Substitutions in a nanobody directed at a YolD-like family protein

The target is a YolD-like family protein from Paenibacillaceae, or possibly one domain of it.

Target sequence: MEELGNQLFEAREEGAEIFLTVWGMDEQVRGRISNMDPRTRLVHVECDGDTLKVPYLDIMNVESPRD

Starting nanobody, numbered sequentially along the chain: QVQLQESGGGLVQAGGSLRLSCAASGGTISRYQMAWFRQAPGKAREFAAGISRNGDITDYEDSVKGRFTISRDNAKNTMYLQMNSLKPEDTAVYYCAAVFTALSSIALRDDEYDYWGKGTQVTVSS

The two are predicted to dock like this:
């Protein structure tokens, strides 16, 4: 679980496209992390030409597209 | 980018009713959680009502519960605020707001919303 936070941080720093598994969503979110806001505890994910705000605590897993 | 425009504001006597509309362009509202905020003269902009993407969940500030009804018509790309039993204390500029979010609950803070209309004045006279 500590590793998830590190994975998110590294994905943001690299500009990597990722898949997120988010609690309460039927499908994974595909996009790039543009911000991790500690004040709001929201992760900003660029997808579909818009910015999706995802509660950090609802992110259950992060994957690269190939793995 | 979605753009929002409010309409329906105006002057009304206490006890009257108004219906505000928030029309969207440049995007579909079906992906957004939406809300109405209001700002009375000399006060901070405050949450009044919010609605989930599909309309299943709504939330209201305590002072408007039972008098205001938020709704949305995703097919017409428009959100509404029906305001009944208006009081002078309801006098404010009303703003519609939207955010693309995975939150399941209604966001209550203005800094949680990314897209804003220009506002519409509602004035309730005694």
């Amino acid at each position: 679980m500590e590793e998830l936070g590190n994975q998110l941080f590294e994905a943001r720093e690299e500009g990597a496209e990722i898949f997120l598994t988010v609690w309460g969503m039927d499908e994974q979110v595909r996009g790039r992390i543009s911000n991790m806001d500690p004040r709001t505890r929201l992760v900003h994910v660029e997808c579909d030409g818009d910015t999706l705000k995802v509660p950090y605590l609802d992110i259950m897993n992060v994957e690269s597209p190939r793995d | 980018q979605v753009q929002l425009q409010e309409s329906g504001g105006g002057l009304v006597q206490a006890g009257g009713s108004l219906r505000l509309s928030c029309a969207a362009s440049g995007g579909t509202i079906s992906r957004y959680q939406m809300a109405w905020f209001r700002q009375a003269p000399g006060k901070a902009r405050e949450f009044a009502a919010g609605i989930s993407r599909n309309g299943d969940i709504t939330d209201y500030e305590d002072s408007v519960k039972g008098r205001f009804t938020i709704s949305r018509d995703n097919a017409k790309n428009t959100m509404y605020l029906q305001m009944n039993s208006l009081k002078p204390e309801d006098t404010a500029v009303y703003y519609c707001a939207a955010v693309f979010t995975a939150l399941s609950s209604i966001a209550l803070r203005d800094d949680e919303y990314d897209y804003w209309g220009k506002g519409t004045q509602v004035t309730v006279s005694s």

All structures, and all judgements of whether a substitution strengthens, weakens or maintains binding, are computed rather than measured.

The first variant changes the nanobody's Arg31 to Thr, Phe100 to Leu and Asp111 to Ser. Arg31, in CDR1, forms a salt bridge with target Asp50. In CDR3, Phe100 rests against target Cys47, Asp50, Thr51 and Leu52 and shares a backbone hydrogen bond with target Lys53, while Asp111 has no consistent partner. The variant is inferior to the starting design by the score. No reliable complex is predicted; losing the charge pair or the aromatic surface could be responsible.

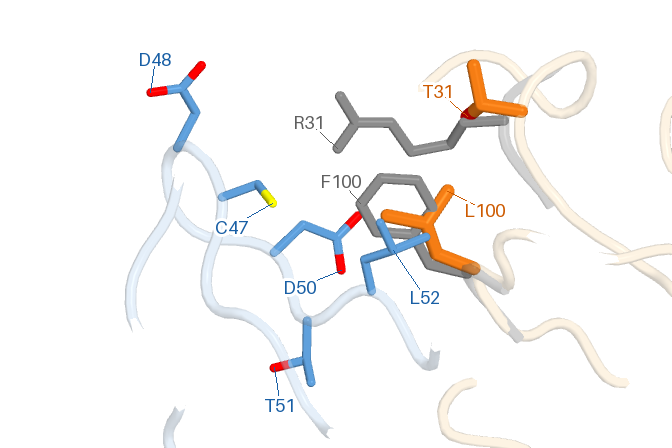
Phe100 to Leu and Arg31 to Thr near target Cys47, Asp50 and Leu52, with old side chains gray, new ones orange and target residues blue. Here and below, any dashes link polar atoms that lie close in one sampled model; a bond that most other predictions lack is treated as absent in the text.

The next variant combines Tyr32 to Asn, Glu112 to Gln and Asp114 to Tyr. Tyr32 in CDR1 hydrogen-bonds to target Asp50, while in CDR3 Glu112 grazes target Lys53 and Asp114 forms a salt bridge with it. This combination underperforms the running best by a wide margin in silico. Its placement is uncertain, possibly because two acids near the lysine and a hydrogen bond to the aspartate are disturbed together.

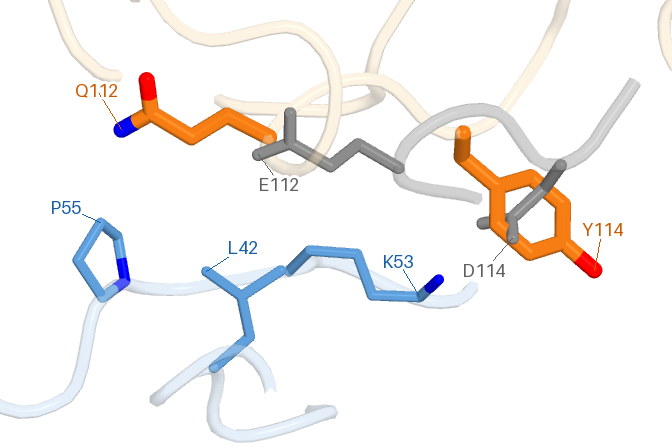
Asp114 to Tyr and Glu112 to Gln, with target Leu42, Lys53 and Pro55.

Val99 to Phe alters a CDR3 residue that only brushes target Lys53. By the score, the variant is inferior to the running best. It has no dependable binding geometry, and the slight original contact explains little, although a phenyl ring may be too bulky here.

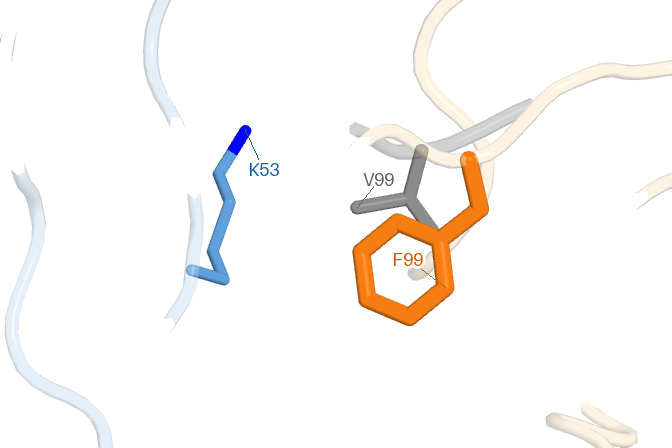
Val99 to Phe beside target Lys53.

Asp114 to Tyr is then made alone, replacing the salt-bridge partner of target Lys53. The variant greatly underperforms in silico, and its position on the target is unresolved. This substitution is thus sufficient for a large predicted loss, probably because a neutral ring cannot balance the lysine's charge as a carboxylate does.

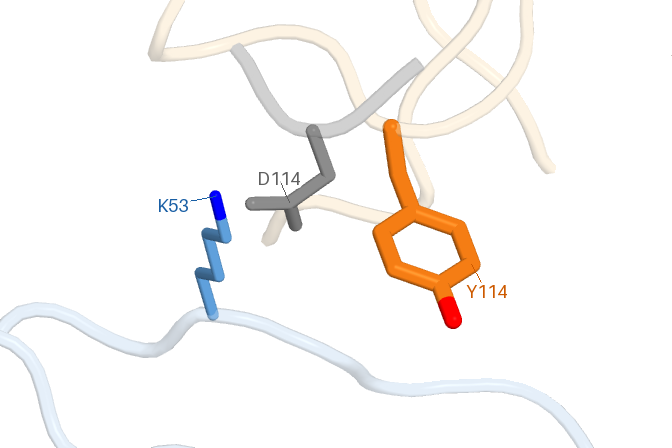
Asp114 to Tyr beside target Lys53.

Arg31 to Ala shortens the CDR1 side chain that pairs with target Asp50. The result is far inferior by the score, with no trustworthy model of the complex. A methyl group offers neither reach nor charge, so the salt bridge appears to help hold the starting design in place.

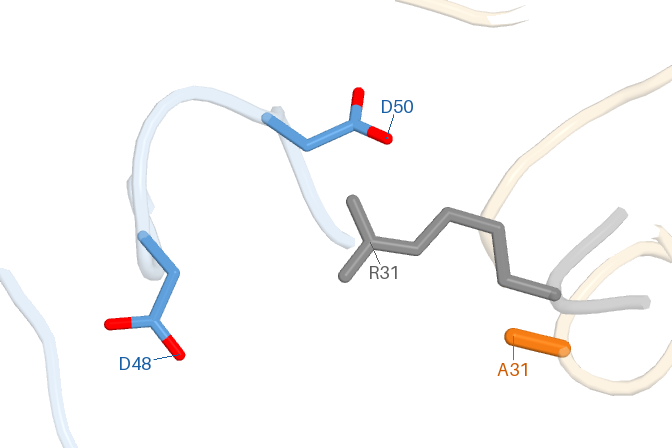
Arg31 to Ala near target Asp48 and Asp50.

Another variant makes three CDR3 substitutions: Val99 to Ile, Phe100 to His and Tyr115 to Gly. Val99 lightly contacts target Lys53, Phe100 covers target Cys47 and Asp50 through Leu52, and Tyr115 hydrogen-bonds to target Asp50. In silico, the variant underperforms badly and cannot be placed with confidence. Histidine is smaller and more polar than phenylalanine, and glycine removes the tyrosine side chain altogether, but the share of each substitution is unknown.

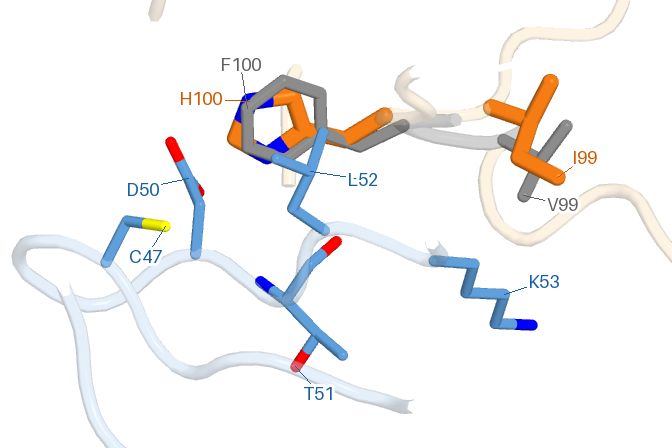
Phe100 to His and Val99 to Ile, with target Cys47 and Asp50 through Lys53.

Ala102 to Tyr enlarges a CDR3 residue that touches target Val54 and forms a backbone hydrogen bond with target Lys53. The variant is markedly inferior to the running best by the score. No convincing complex emerges, which suggests that a long, rigid ring with a polar tip fits poorly where the two backbones meet.

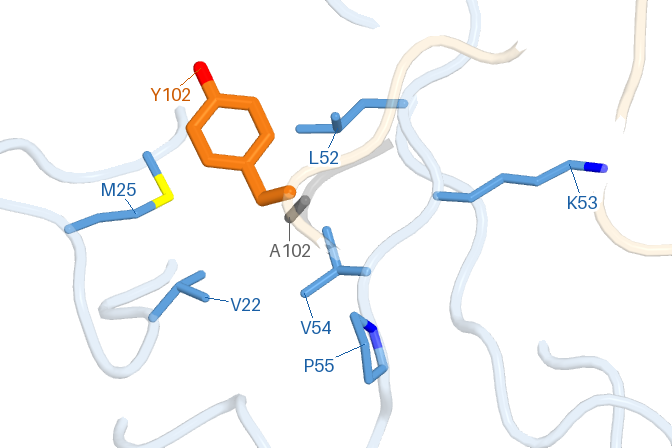
Ala102 to Tyr among target Val22, Met25, Leu52 and Val54.

Asp114 to Glu retains the charge that pairs with target Lys53 and adds one methylene group. This variant underperforms in silico, and its binding arrangement is uncertain. Charge alone seems insufficient; the shorter aspartate may hold its carboxylate at a more suitable distance.

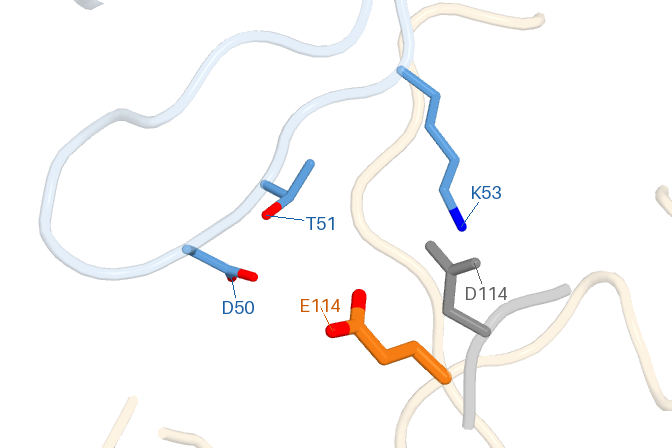
Asp114 to Glu near target Asp50, Thr51 and Lys53.

Ala102 to Leu returns to the small residue that lies against target Val54 and bonds through its backbone to target Lys53. The variant is far superior by the score and becomes the running best. Leu102 keeps both interactions and also reaches target Met25 and Leu52, although the nanobody's Phe100 loses contact with target Cys47. Leucine probably fills a hydrophobic recess that alanine leaves partly empty, with an aliphatic shape that suits it better than tyrosine's ring.

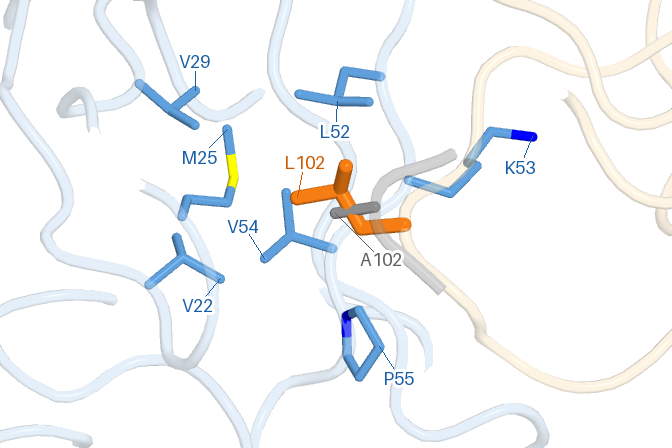
Ala102 to Leu among target Val22, Met25, Val29, Leu52 and Val54.

On the Leu102 background, Phe100 to Trp is combined with Leu103 to Trp and Asp111 to Leu, all in CDR3. Here Phe100 lies along target Asp50, Thr51 and Leu52, Leu103 skims target Lys53 and Pro55, and Asp111 has a salt bridge with target Arg39. The variant heavily underperforms the running best in silico. Trp100 adds target Cys47, Trp103 only grazes target Pro55 and Asp58, and Leu111 has no lasting contact. Elsewhere, the nanobody's Val99 and Ile106 settle against target Lys53 and Leu42, respectively, and its Arg109 leaves the like-charged target Arg39, but its Glu112 approaches the acidic target Asp37. The lost salt bridge and this new repulsion may outweigh the added packing.

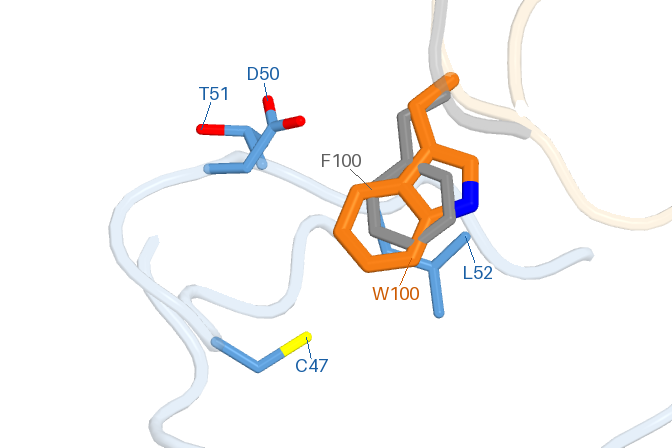
Phe100 to Trp against target Cys47, Asp50, Thr51 and Leu52.

Phe100 to Trp is next accompanied by Asn54 to Asp in CDR2 and Ala107 to Leu in CDR3. Phe100 contacts target Asp50 through Leu52, whereas the nanobody's Asn54 and Ala107 have no regular target partners. This variant outperforms the running best in silico and replaces it, with all three substitutions carried forward. Trp100 again reaches target Cys47 while keeping the backbone bond to target Lys53, Leu107 meets target Leu42, and Asp54 stays clear of the interface. The nanobody's Val99 now presses on target Lys53, and its Glu112 gains a backbone hydrogen bond to that lysine and contact with target Thr40. Broader hydrophobic coverage is a plausible reason, though no substitution is isolated. The preceding loss probably involved position 103 or 111 rather than Trp100 alone.

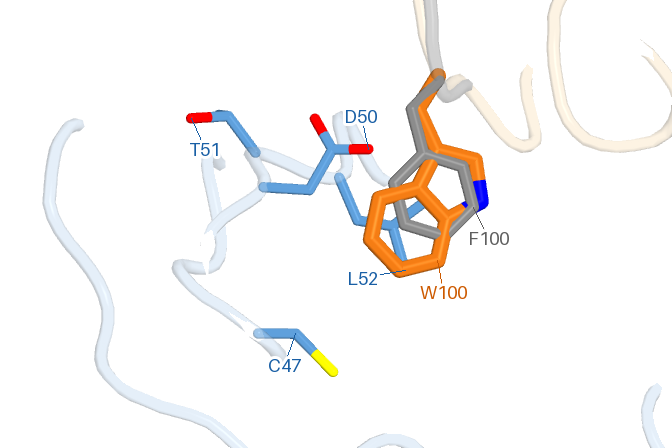
Phe100 to Trp, with target Cys47, Asp50, Thr51 and Leu52 drawn.

Tyr32 to Ile, Leu102 to Pro and Asp114 to Ile are then applied together. Tyr32 hydrogen-bonds to target Asp50, Leu102 nestles among target Met25, Leu52 and Val54, and Asp114 pairs with target Lys53. By the score, the variant is greatly inferior, and no credible complex is predicted. Neither isoleucine can make the original polar interaction, and proline lacks an amide hydrogen, which could disrupt backbone pairing with target Lys53.

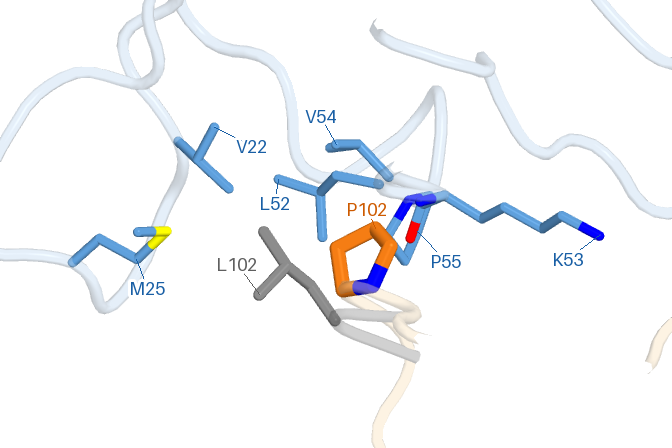
Leu102 to Pro near target Met25, Leu52, Lys53 and Val54, with the variant overlaid on the earlier design's pose.

A related variant makes Tyr32 to Pro, Leu102 to Ile and Asp114 to Asn, at the same residues that contact target Asp50, the recess by target Val54, and target Lys53, respectively. It substantially underperforms in silico, leaving its placement in doubt. Proline has no hydroxyl, asparagine has no charge, and isoleucine branches closer to the backbone than leucine. Any of these could matter, so isoleucine cannot be judged separately.

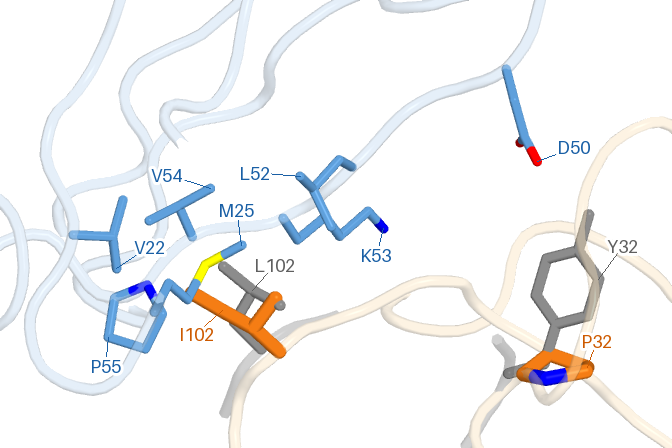
Leu102 to Ile and Tyr32 to Pro near target Met25, Asp50, Leu52 and Val54, with the variant overlaid on the earlier design's pose.

Thr101 to Arg replaces a CDR3 residue that leans on target Lys53 and hydrogen-bonds to its backbone. The variant is strongly inferior by the score and yields no reliable pose. Arginine probably cannot reproduce the short-range hydroxyl bond, and it would put a bulky positive group next to the lysine.

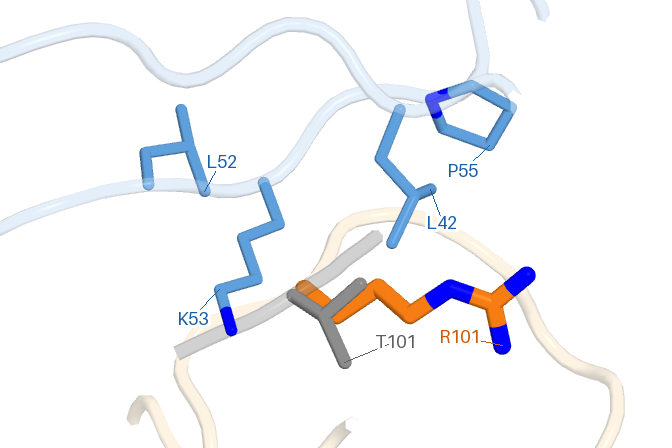
Thr101 to Arg near target Leu42, Leu52, Lys53 and Pro55.

A further variant joins Tyr32 to Lys, Val99 to Ala and Asp114 to Glu. Tyr32 bonds to target Asp50, while Val99 and Asp114 engage target Lys53 through packing and a salt bridge, respectively. In silico, it underperforms the running best by a large margin, and the model does not settle on a complex. Glu114 was already unfavorable alone, and reduced packing or loss of the tyrosine may add to that cost.

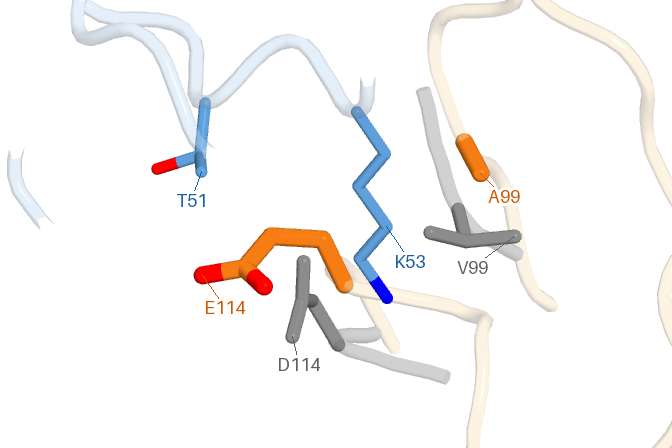
Asp114 to Glu and Val99 to Ala, with target Thr51 and Lys53.

Glu112 to Asp shortens a CDR3 acid that now forms a salt bridge with target Arg39, touches target Thr40 and makes a backbone hydrogen bond to target Lys53. The variant is superior by the score and becomes the running best. Asp112 keeps both polar interactions, gives up Thr40 and lies near the like-charged target Asp37. These contacts do not explain the gain, although a less flexible side chain might be easier to hold in the salt bridge.

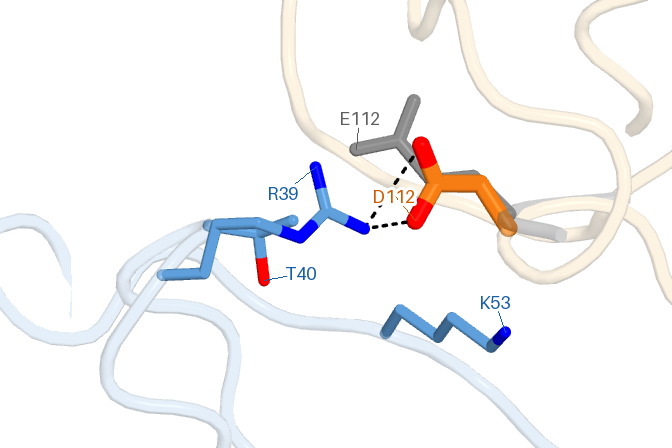
Glu112 to Asp with target Arg39, Thr40 and Lys53.

The best design overall carries Asn54 to Asp, Phe100 to Trp, Ala102 to Leu, Ala107 to Leu and Glu112 to Asp. It far outperforms the starting design in silico, and its interface is predicted with confidence.

Final nanobody: QVQLQESGGGLVQAGGSLRLSCAASGGTISRYQMAWFRQAPGKAREFAAGISRDGDITDYEDSVKGRFTISRDNAKNTMYLQMNSLKPEDTAVYYCAAVWTLLSSILLRDDDYDYWGKGTQVTVSS

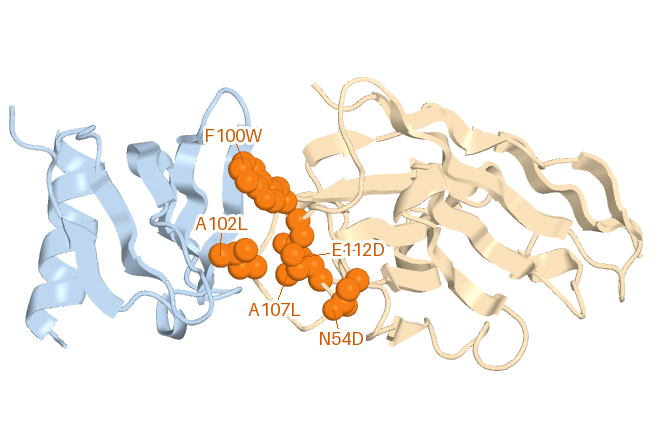
The final complex, with the target pale blue, the nanobody pale orange and side chains that differ from the start as orange spheres.

The predictions favor a binder whose CDR3 runs along the target strand from Asp50 to Pro55, with nanobody positions 100 and 102 pairing with the backbone of target Lys53. Leucine at 102, against target Met25, Leu52 and Val54, is the best-supported gain. Position 100 appears to suit a large aromatic residue, and leucines at 103 and 107 cover target Leu42, with Leu103 also touching target Pro55. Tryptophan at 100 and leucine at 107 are supported only as part of a combination.

Around target Lys53, the models prefer compact nanobody side chains: valine at 99, threonine at 101 and aspartate at 114. Aspartates at 111 and 112 pair with target Arg39, and tyrosines at 32 and 115 hydrogen-bond to target Asp50. The nanobody's Arg31 matters in the starting design and is retained, although its salt bridge is absent from the final interface.

The predictions argue against phenylalanine at 99, arginine at 101, tyrosine at 102, alanine at 31, and lengthening or neutralizing Asp114. Replacing either interface tyrosine, removing the acid at 111 or placing proline at 102 also looks risky, though these substitutions appear only alongside others.